# Editing a nanobody against desulfoferrodoxin

The starting design is a 124-residue nanobody that sits mainly against the loops of its target, desulfoferrodoxin from Eubacteriales.

Target: MCKPIFYKSKHCENLAVLLQGGEKEMSCCGEPMTRLEANTSEGASEKHLPVVKKEGDKIHVQVGSVSHPMSEEHSIQWIYLATRQGGQIKQLESHQLPEACFTVCGGDEPLEAYAWCNLHGLWKTKI

Starting binder: QVQLQESGGGLVQPGSSLRLSCAASGFTFSDFIMHWVRQAPGKGPEWVSSINANGAFINYATSVKGRFSISRDNPSKTLYLQMNSLRPEDSAVYYCAAESDKEDPRGPLEYDYRGQGTQVTVSS

A model of the two together, with the target as the first chain:
Amino acid sequence: MCKPIFYKSKHCENLAVLLQGGEKEMSCCGEPMTRLEANTSEGASEKHLPVVKKEGDKIHVQVGSVSHPMSEEHSIQWIYLATRQGGQIKQLESHQLPEACFTVCGGDEPLEAYAWCNLHGLWKTKI
Amino acid sequence: QVQLQESGGGLVQPGSSLRLSCAASGFTFSDFIMHWVRQAPGKGPEWVSSINANGAFINYATSVKGRFSISRDNPSKTLYLQMNSLRPEDSAVYYCAAESDKEDPRGPLEYDYRGQGTQVTVSS
């Protein structure tokens, strides 16, 4: 898997990752979904770009080098780890720290970390 | 001089609808995340809804999700809140607030600008 493609609906708040298929239009709730582009918001990159640390088979991801706020109003809602052989996602709740830990089996390789901010969109870091 | 001026409040019966407006001036409206916040008598402020600068990302507090709809019109520098299925617990002064989209994310209820508010009263 080279990289995930994320889609979001505006009104029904669905967010999806495309596992297989082409770049045809995706629809939800009678409307086209928006394909998300990483690192395109004007928000502060030091609070949004994922920071990745490898410790053995564990991959620690923190958002960002300065910790992002975590409230119902403004938060990192999930972190996604793309690997050579697949991907993993960790959902976050308000009042948790904006971080996640992943385990990557031998023979696989972490490639990119993604984070979703409910106000500033999708952000990614190459590993 | 920055101004945020809310309007559209009033006294309505439960189940009614209201549409609030917030007219902005004195700043570049399209560079700001906009928020609705409400405050009932004797209570602290409560975040209601947010919309980012280009309108692509919208969020609602759990208490209003499915009943309220936020929108913005950047050319006219106006923020809106459509409130449907109003309940007595929605009674409050409603404020619009602005937060710069170009700076570090702020904590909850921390804004650059806030309006004077408009009263919404839902009588039982």

Numbering runs sequentially along each chain, not by an antibody scheme. The binder's CDR1 rests on target Leu119 and His120, while CDR2 meets target Lys10, Trp116 and Asn118. CDR3 spans target Lys47, Glu73 and His120, and the framework reaches target Glu13 and Glu72.

All structures and binding effects are computed, not measured, and may be mistaken. Each round edits the template, meaning the best binder so far.

## Round 1: F57N+R106I

Problem: Binder Phe57 lies against target Lys8, Trp116, His120 and Gly121, while Arg106 grazes target Pro69 and His74. What does F57N+R106I do?

Solution: Predicted binding is about the same, so the template stays. Asn57 still meets target Lys8 and Trp116 and hydrogen-bonds to the target's Asn118 backbone, perhaps offsetting the lost ring. Ile106 makes no lasting contact.

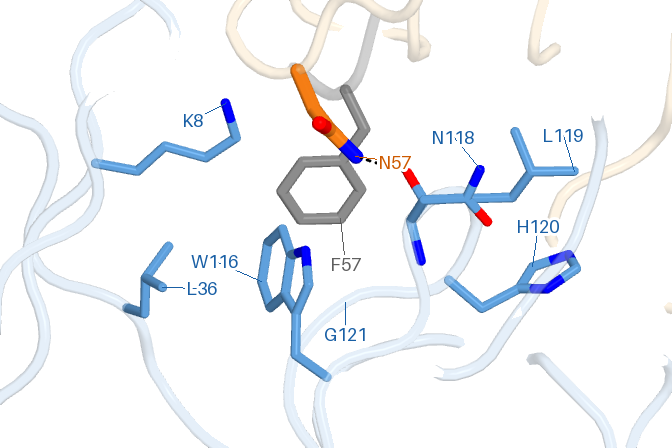
F57N near target Lys8, Trp116 and Asn118, with the old side chain gray, the new one orange and target residues blue. Only one of the repeated predictions is pictured each time, with dashes for its possible hydrogen bonds; the text goes by what most predictions agree on, which may be fewer bonds.

## Round 2: D101T

Problem: Binder Asp101, in CDR3, hydrogen-bonds to target His120. How does D101T fare?

Solution: It is predicted to diminish binding greatly and is discarded. No reliable pose emerges. Threonine, neutral and branched near the backbone, probably substitutes poorly for a carboxylate beside this histidine.

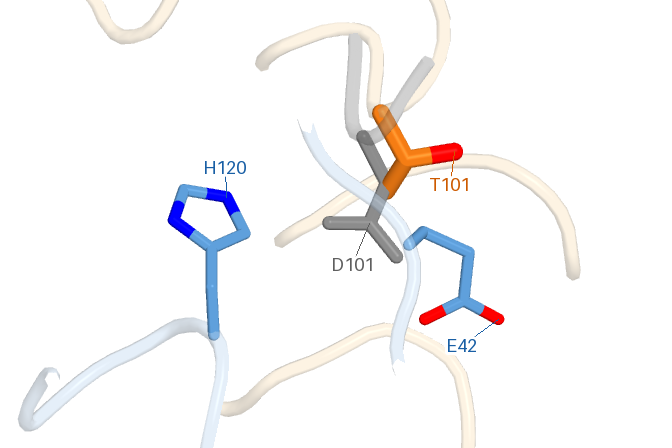
D101T beside target Glu42 and His120.

## Round 3: G55W+D101Y

Problem: The binder's Gly55 backbone hydrogen-bonds to target Lys10, and its Asp101 to target His120. What follows from G55W+D101Y?

Solution: Predicted binding diminishes sharply, and the template is kept. The binder cannot be placed confidently. Either large ring could crowd the interface, and the carboxylate is again missing.

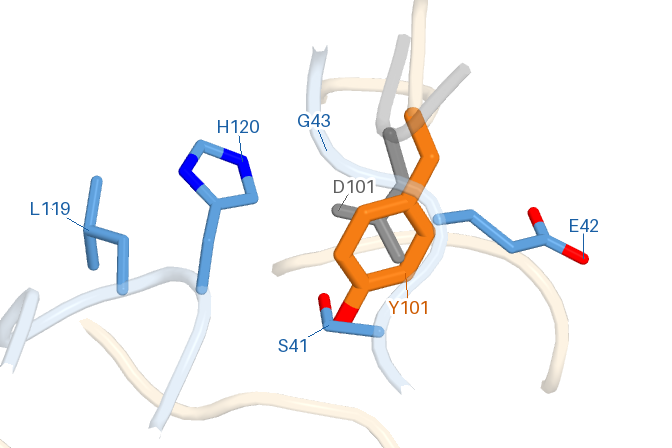
D101Y with target Glu42, Leu119 and His120.

## Round 4: S50K+P108Q

Problem: Binder Ser50 brushes target Glu73 and Leu119, and Pro108 rests on target Ser71. What is the effect of S50K+P108Q?

Solution: The pair is predicted to diminish binding severely and is dropped. Its pose is uncertain. Despite the nearby acid, lysine may be too long for serine's space, though losing the rigid proline could also contribute.

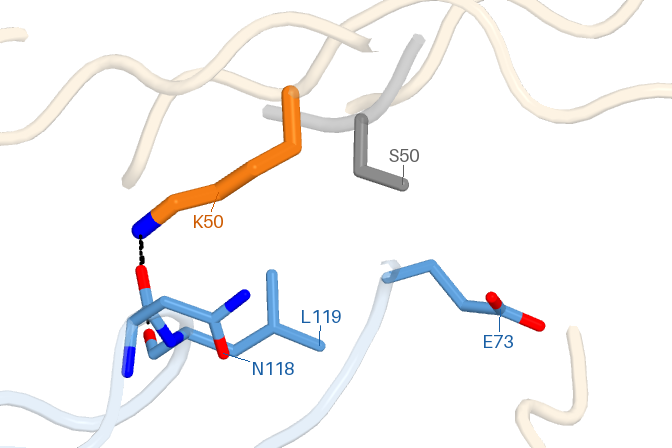
S50K near target Glu73, Asn118 and Leu119.

## Round 5: A56Q+N59Y

Problem: In CDR2, Ala56 skims target Lys10, and Asn59 lies against target Asn118, hydrogen-bonding to its backbone. How does A56Q+N59Y compare?

Solution: Binding is predicted to diminish, so the template stands. There is no dependable pose, but tyrosine plausibly cannot reproduce the compact amide's backbone bond. A56Q may share responsibility.

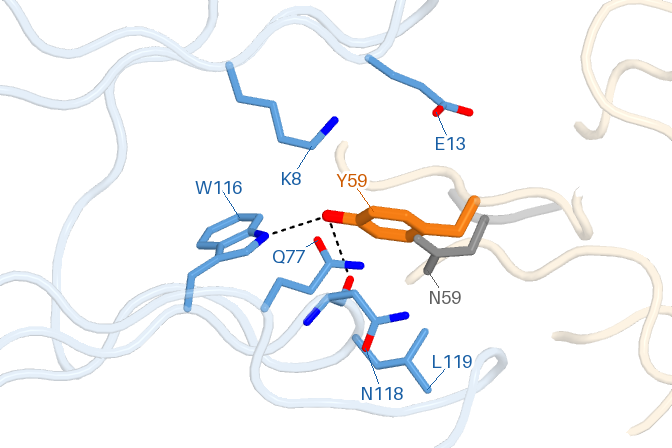
N59Y near target Glu13, Trp116 and Asn118.

## Round 6: S50Y+F57N

Problem: Binder Ser50 lightly meets target Glu73 and Leu119, while Phe57 covers the patch around target Trp116. What happens with S50Y+F57N?

Solution: These edits are predicted to diminish binding greatly, and neither is kept. The pose is unresolved. Because F57N was tolerated in round 1, tyrosine's bulk at position 50 is the likelier cause.

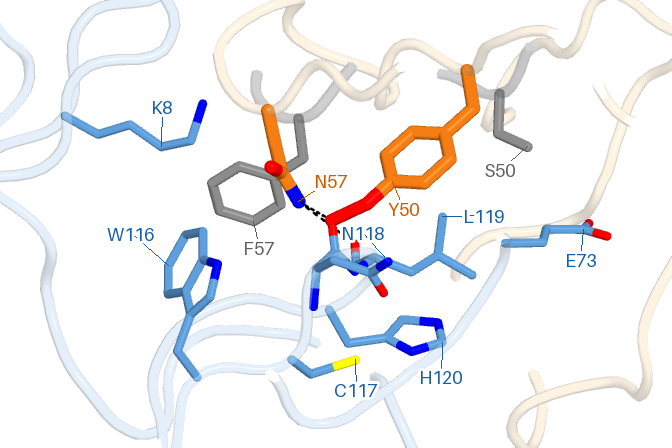
S50Y+F57N with target Glu73, Trp116 and Leu119.

## Round 7: A53G+N54D

Problem: Neither Ala53 nor Asn54 in CDR2 touches the target consistently. Does A53G+N54D matter?

Solution: It is predicted to leave binding essentially unchanged, and the template remains. Both new residues also lack stable contacts, which probably explains the indifference.

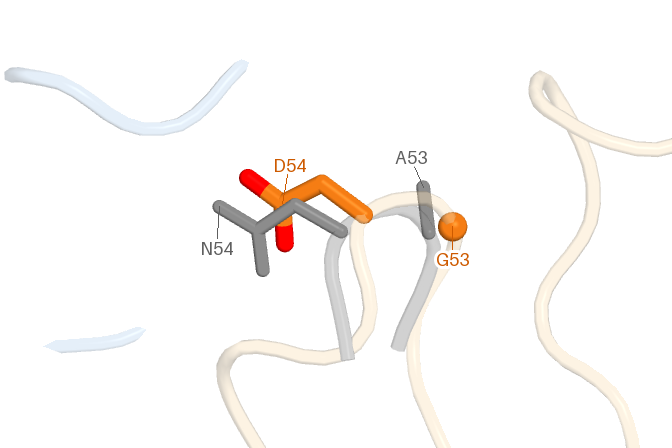
A53G+N54D, with no target residue close enough to draw.

## Round 8: D101E

Problem: Binder Asp101 hydrogen-bonds to target His120. What comes of lengthening it with D101E?

Solution: The edit is predicted to boost binding and enters the template. Glu101 only brushes target Glu42, Gly43, Leu119 and His120, so the contacts do not explain the gain. Keeping the charge with extra reach may let CDR3 settle more comfortably.

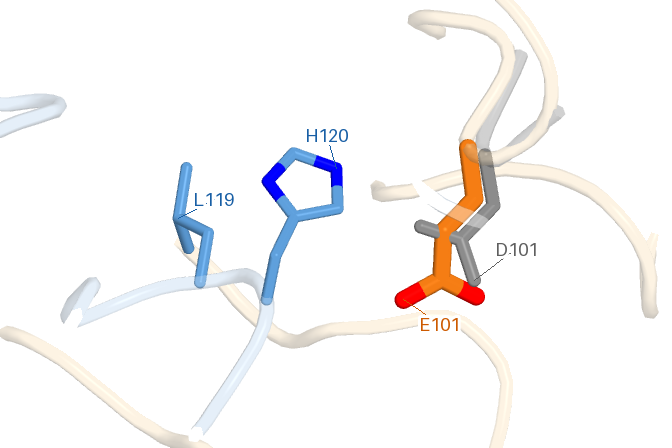
D101E beside target Leu119 and His120.

## Round 9: A53T+D104P

Problem: Binder Ala53 has no regular partner, while Asp104 rests on target Ala44 and Lys47, near the like-charged target Glu46. What does A53T+D104P bring?

Solution: It is predicted to diminish binding steeply and is set aside. Thr53 stays free, and Pro104 keeps only target Lys47. New bonds form to target Leu119 and His120, but binder Thr62 loses its hydrogen bonds to target Glu72. Proline may constrain CDR3 and disturb the binder's seating.

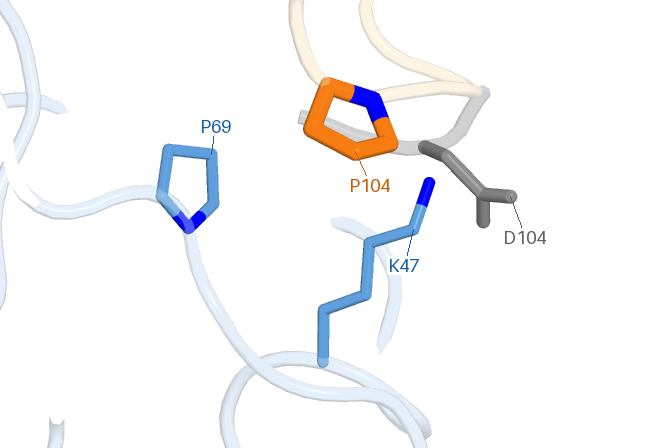
D104P near target Lys47 and Pro69, with the old binder laid onto the new pose.

## Round 10: E101D+D104E

Problem: Binder Glu101 grazes target His120 and its surroundings, and Asp104 meets target Ala44 and Lys47. What if E101D+D104E swaps the acids?

Solution: Predicted binding diminishes greatly, leaving the template in place. Asp101 hydrogen-bonds to target Ala44 and Lys47, Glu104 scarcely reaches that lysine, and binder Thr62 releases target Glu72. Undoing the earlier gain probably contributes, although the edits are not separated here.

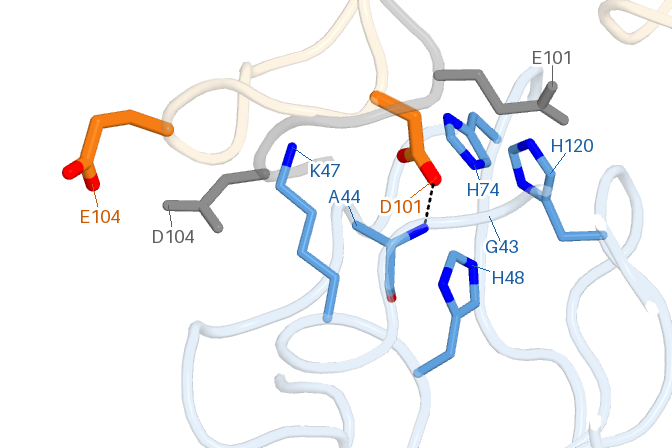
E101D+D104E near target Ala44, Lys47 and His120, with the old binder laid onto the new pose.

## Round 11: G55N+R106Q

Problem: Binder Gly55 now only skims target Lys10, and Arg106 brushes target Pro69 and His74. How does G55N+R106Q turn out?

Solution: The pair is predicted to diminish binding heavily and is rejected. No trustworthy pose results. Position 106 accepted isoleucine earlier, so suspicion falls on losing Gly55, whose backbone freedom CDR2 may need.

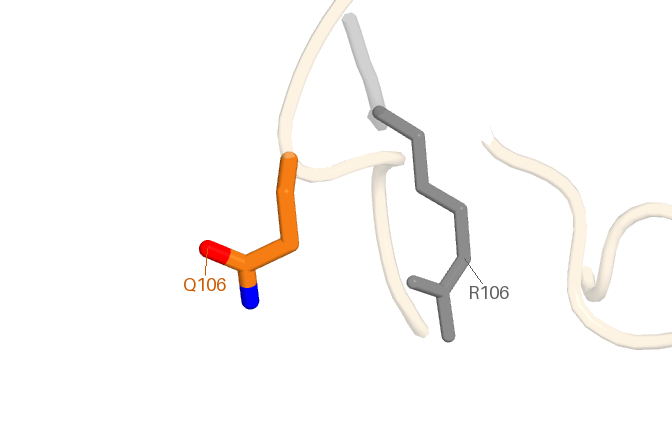
R106Q laid onto the earlier design's pose, with no target residue close enough to draw.

## Round 12: D104F+Y111R

Problem: Binder Asp104 contacts target Ala44 and Lys47, while Tyr111 leans on and hydrogen-bonds to target Glu73. What results from D104F+Y111R?

Solution: Binding is predicted to diminish sharply, so the template holds. The pose shifts, with Phe104 against target Lys47, His68 and Pro69. Arg111 finds no steady partner, suggesting that opposite charge alone cannot replace tyrosine's fit, though either edit could drive the shift.

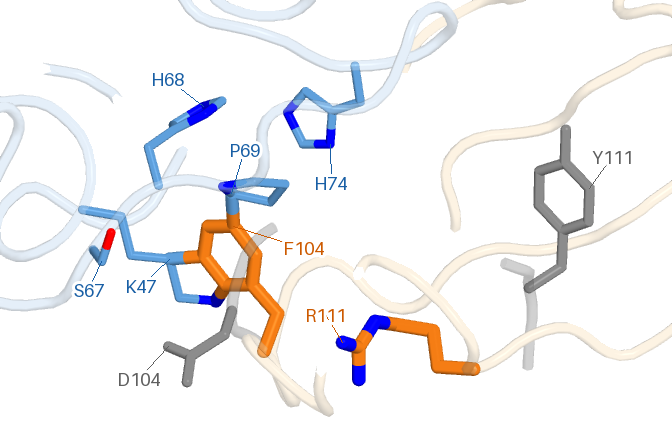
D104F+Y111R near target Lys47, His68 and Pro69, with the old binder laid onto the new pose.

## Round 13: I58L+D104E

Problem: In this template, Ile58 lacks a stable contact, and Asp104 lies against target Ala44 and Lys47. What does I58L+D104E do?

Solution: Together the edits are predicted to boost binding, and both are carried forward. Leu58 nestles against target Lys10 and His11, while Glu104 touches target Ala44 and remains near target Glu46. Leucine's different branching may improve packing, but neither edit can be credited alone. Unlike in round 10, Glu104 here accompanies Glu101.

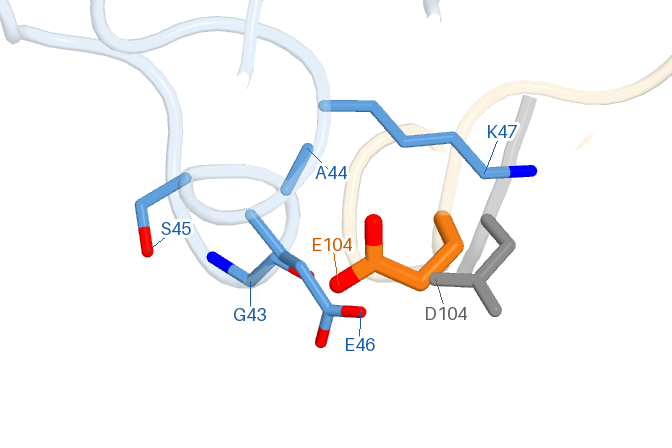
D104E alongside target Ala44, Glu46 and Lys47.

## Round 14: N59M+R106G

Problem: Binder Asn59 hydrogen-bonds to the target's Asn118 backbone, and the binder's Arg106 backbone now bonds to target His74. How does N59M+R106G fare?

Solution: It is predicted to diminish binding severely and is not adopted. The binder's placement is unclear. Methionine lacks the amide's hydrogen-bonding groups, and glycine may loosen CDR3, so either could be responsible.

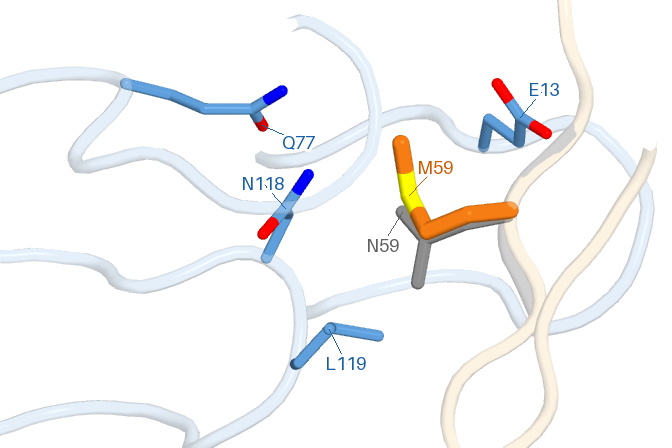
N59M near target Glu13, Asn118 and Leu119.

## Round 15: K102S+D112P

Problem: Binder Lys102 rests on target Glu42, while Asp112 has no lasting contact. What changes with K102S+D112P?

Solution: Predicted binding stays about level, and the template is retained. Neither new residue engages the target steadily. Binder Glu101 picks up target Glu42 as binder Glu104 lets go of target Ala44, perhaps an even trade.

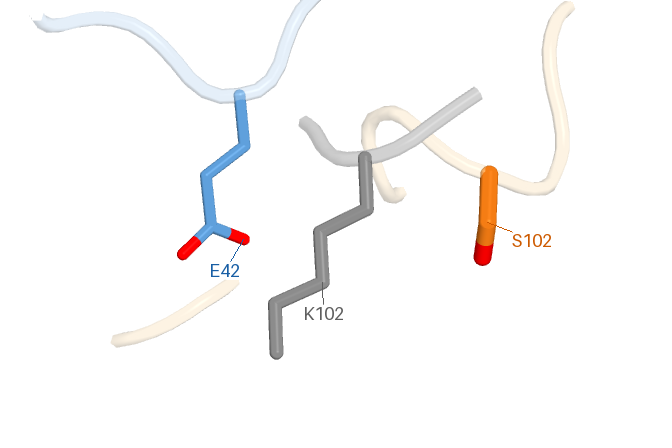
K102S beside target Glu42.

## Round 16: S100D+P108D

Problem: Binder Ser100 has no steady partner, and Pro108 sits on target Ser71. What happens when S100D+P108D adds two acids?

Solution: The pair is predicted to boost binding and joins the template. Asp100 has no stable contact, while Asp108 hydrogen-bonds to target Ser71 and lies against target Glu73 despite their shared charge. Binder Glu101, Lys102 and Glu104 gain hydrogen bonds to target His120, Ala44 and Ser45, respectively, although binder Arg106 loses its bond to target His74. The added bonds may outweigh the repulsion, with either edit contributing.

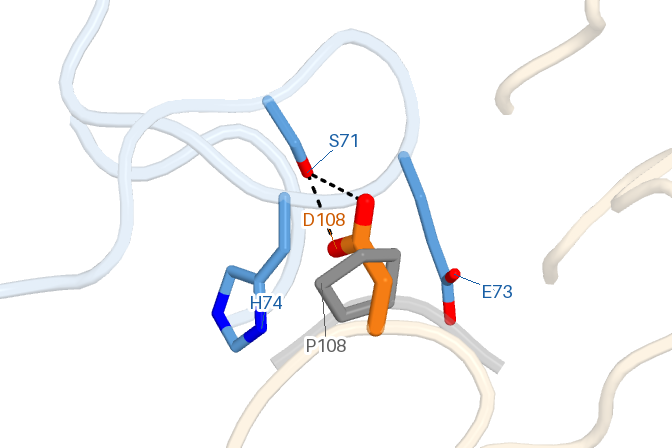
P108D with target Ser71, Glu73 and His74.

## Round 17: F57I+Y111F

Problem: Binder Phe57 covers target Lys8, Leu36, Trp116 and Gly121, and Tyr111 hydrogen-bonds to target Glu73. What is the outcome of F57I+Y111F?

Solution: Binding is predicted to diminish greatly, and the edits are dropped. Ile57 retains only target Trp116, Phe111 disengages, and binder Thr62 loses target Glu72. Both the reduced packing and the missing hydroxyl could matter, though round 1 suggests the ring at 57 is not indispensable.

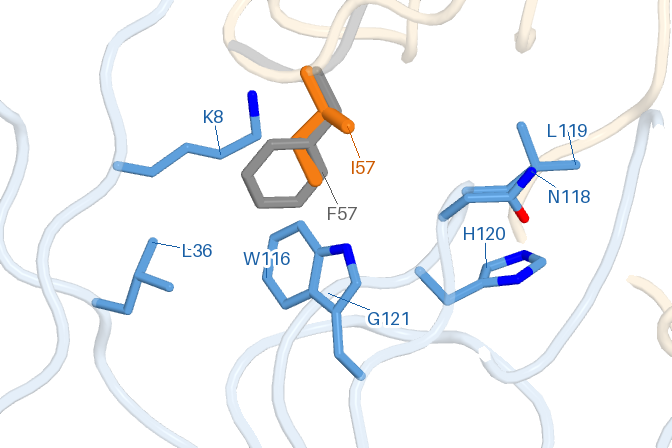
F57I near target Lys8, Leu36, Trp116 and Gly121.

## The final design: I58L+S100D+D101E+D104E+P108D

The best design is the template from round 16, which includes the edits from rounds 8 and 13. It is predicted to bind far better than the starting design, with a confidently modelled interface.

Final binder: QVQLQESGGGLVQPGSSLRLSCAASGFTFSDFIMHWVRQAPGKGPEWVSSINANGAFLNYATSVKGRFSISRDNPSKTLYLQMNSLRPEDSAVYYCAAEDEKEEPRGDLEYDYRGQGTQVTVSS

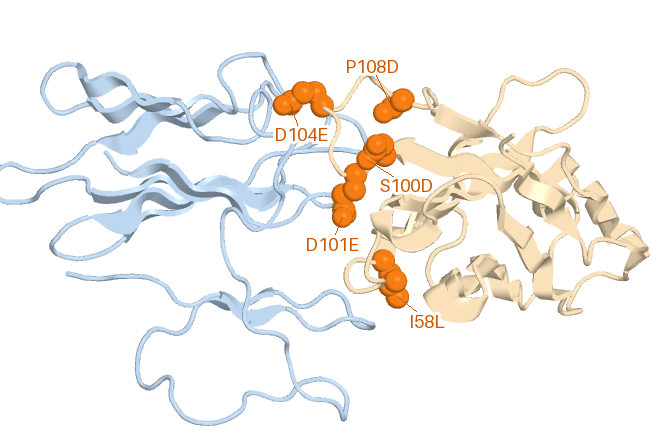
The final complex, with the target pale blue, the binder pale orange and side chains that differ from the start as orange spheres.

## What this target wants

The predictions favor an acidic CDR3 rich in hydrogen bonds. Binder Glu104 bonds to the target backbone from Ser45 to Lys47, Asp108 to target Ser71, and the Glu101 backbone to target His120. Binder Pro105 fits among target Lys47, His48, Pro69 and His74, while Tyr111 offers its hydroxyl to target Glu73.

Elsewhere, they favor hydrophobic packing: binder Ile33 on target Leu119 and His120, Phe57 around target Trp116, and Leu58 on target Lys10. A small amide at binder position 59 suits target Asn118. In the framework, Trp47 and Thr62 hold target Glu72, and Lys65 forms a salt bridge with target Glu13.

The predictions disfavor threonine at binder position 101. On the weaker evidence of paired edits, they also argue against bulk at 50, replacing Gly55, Asn59 or Tyr111, and placing proline or phenylalanine at 104.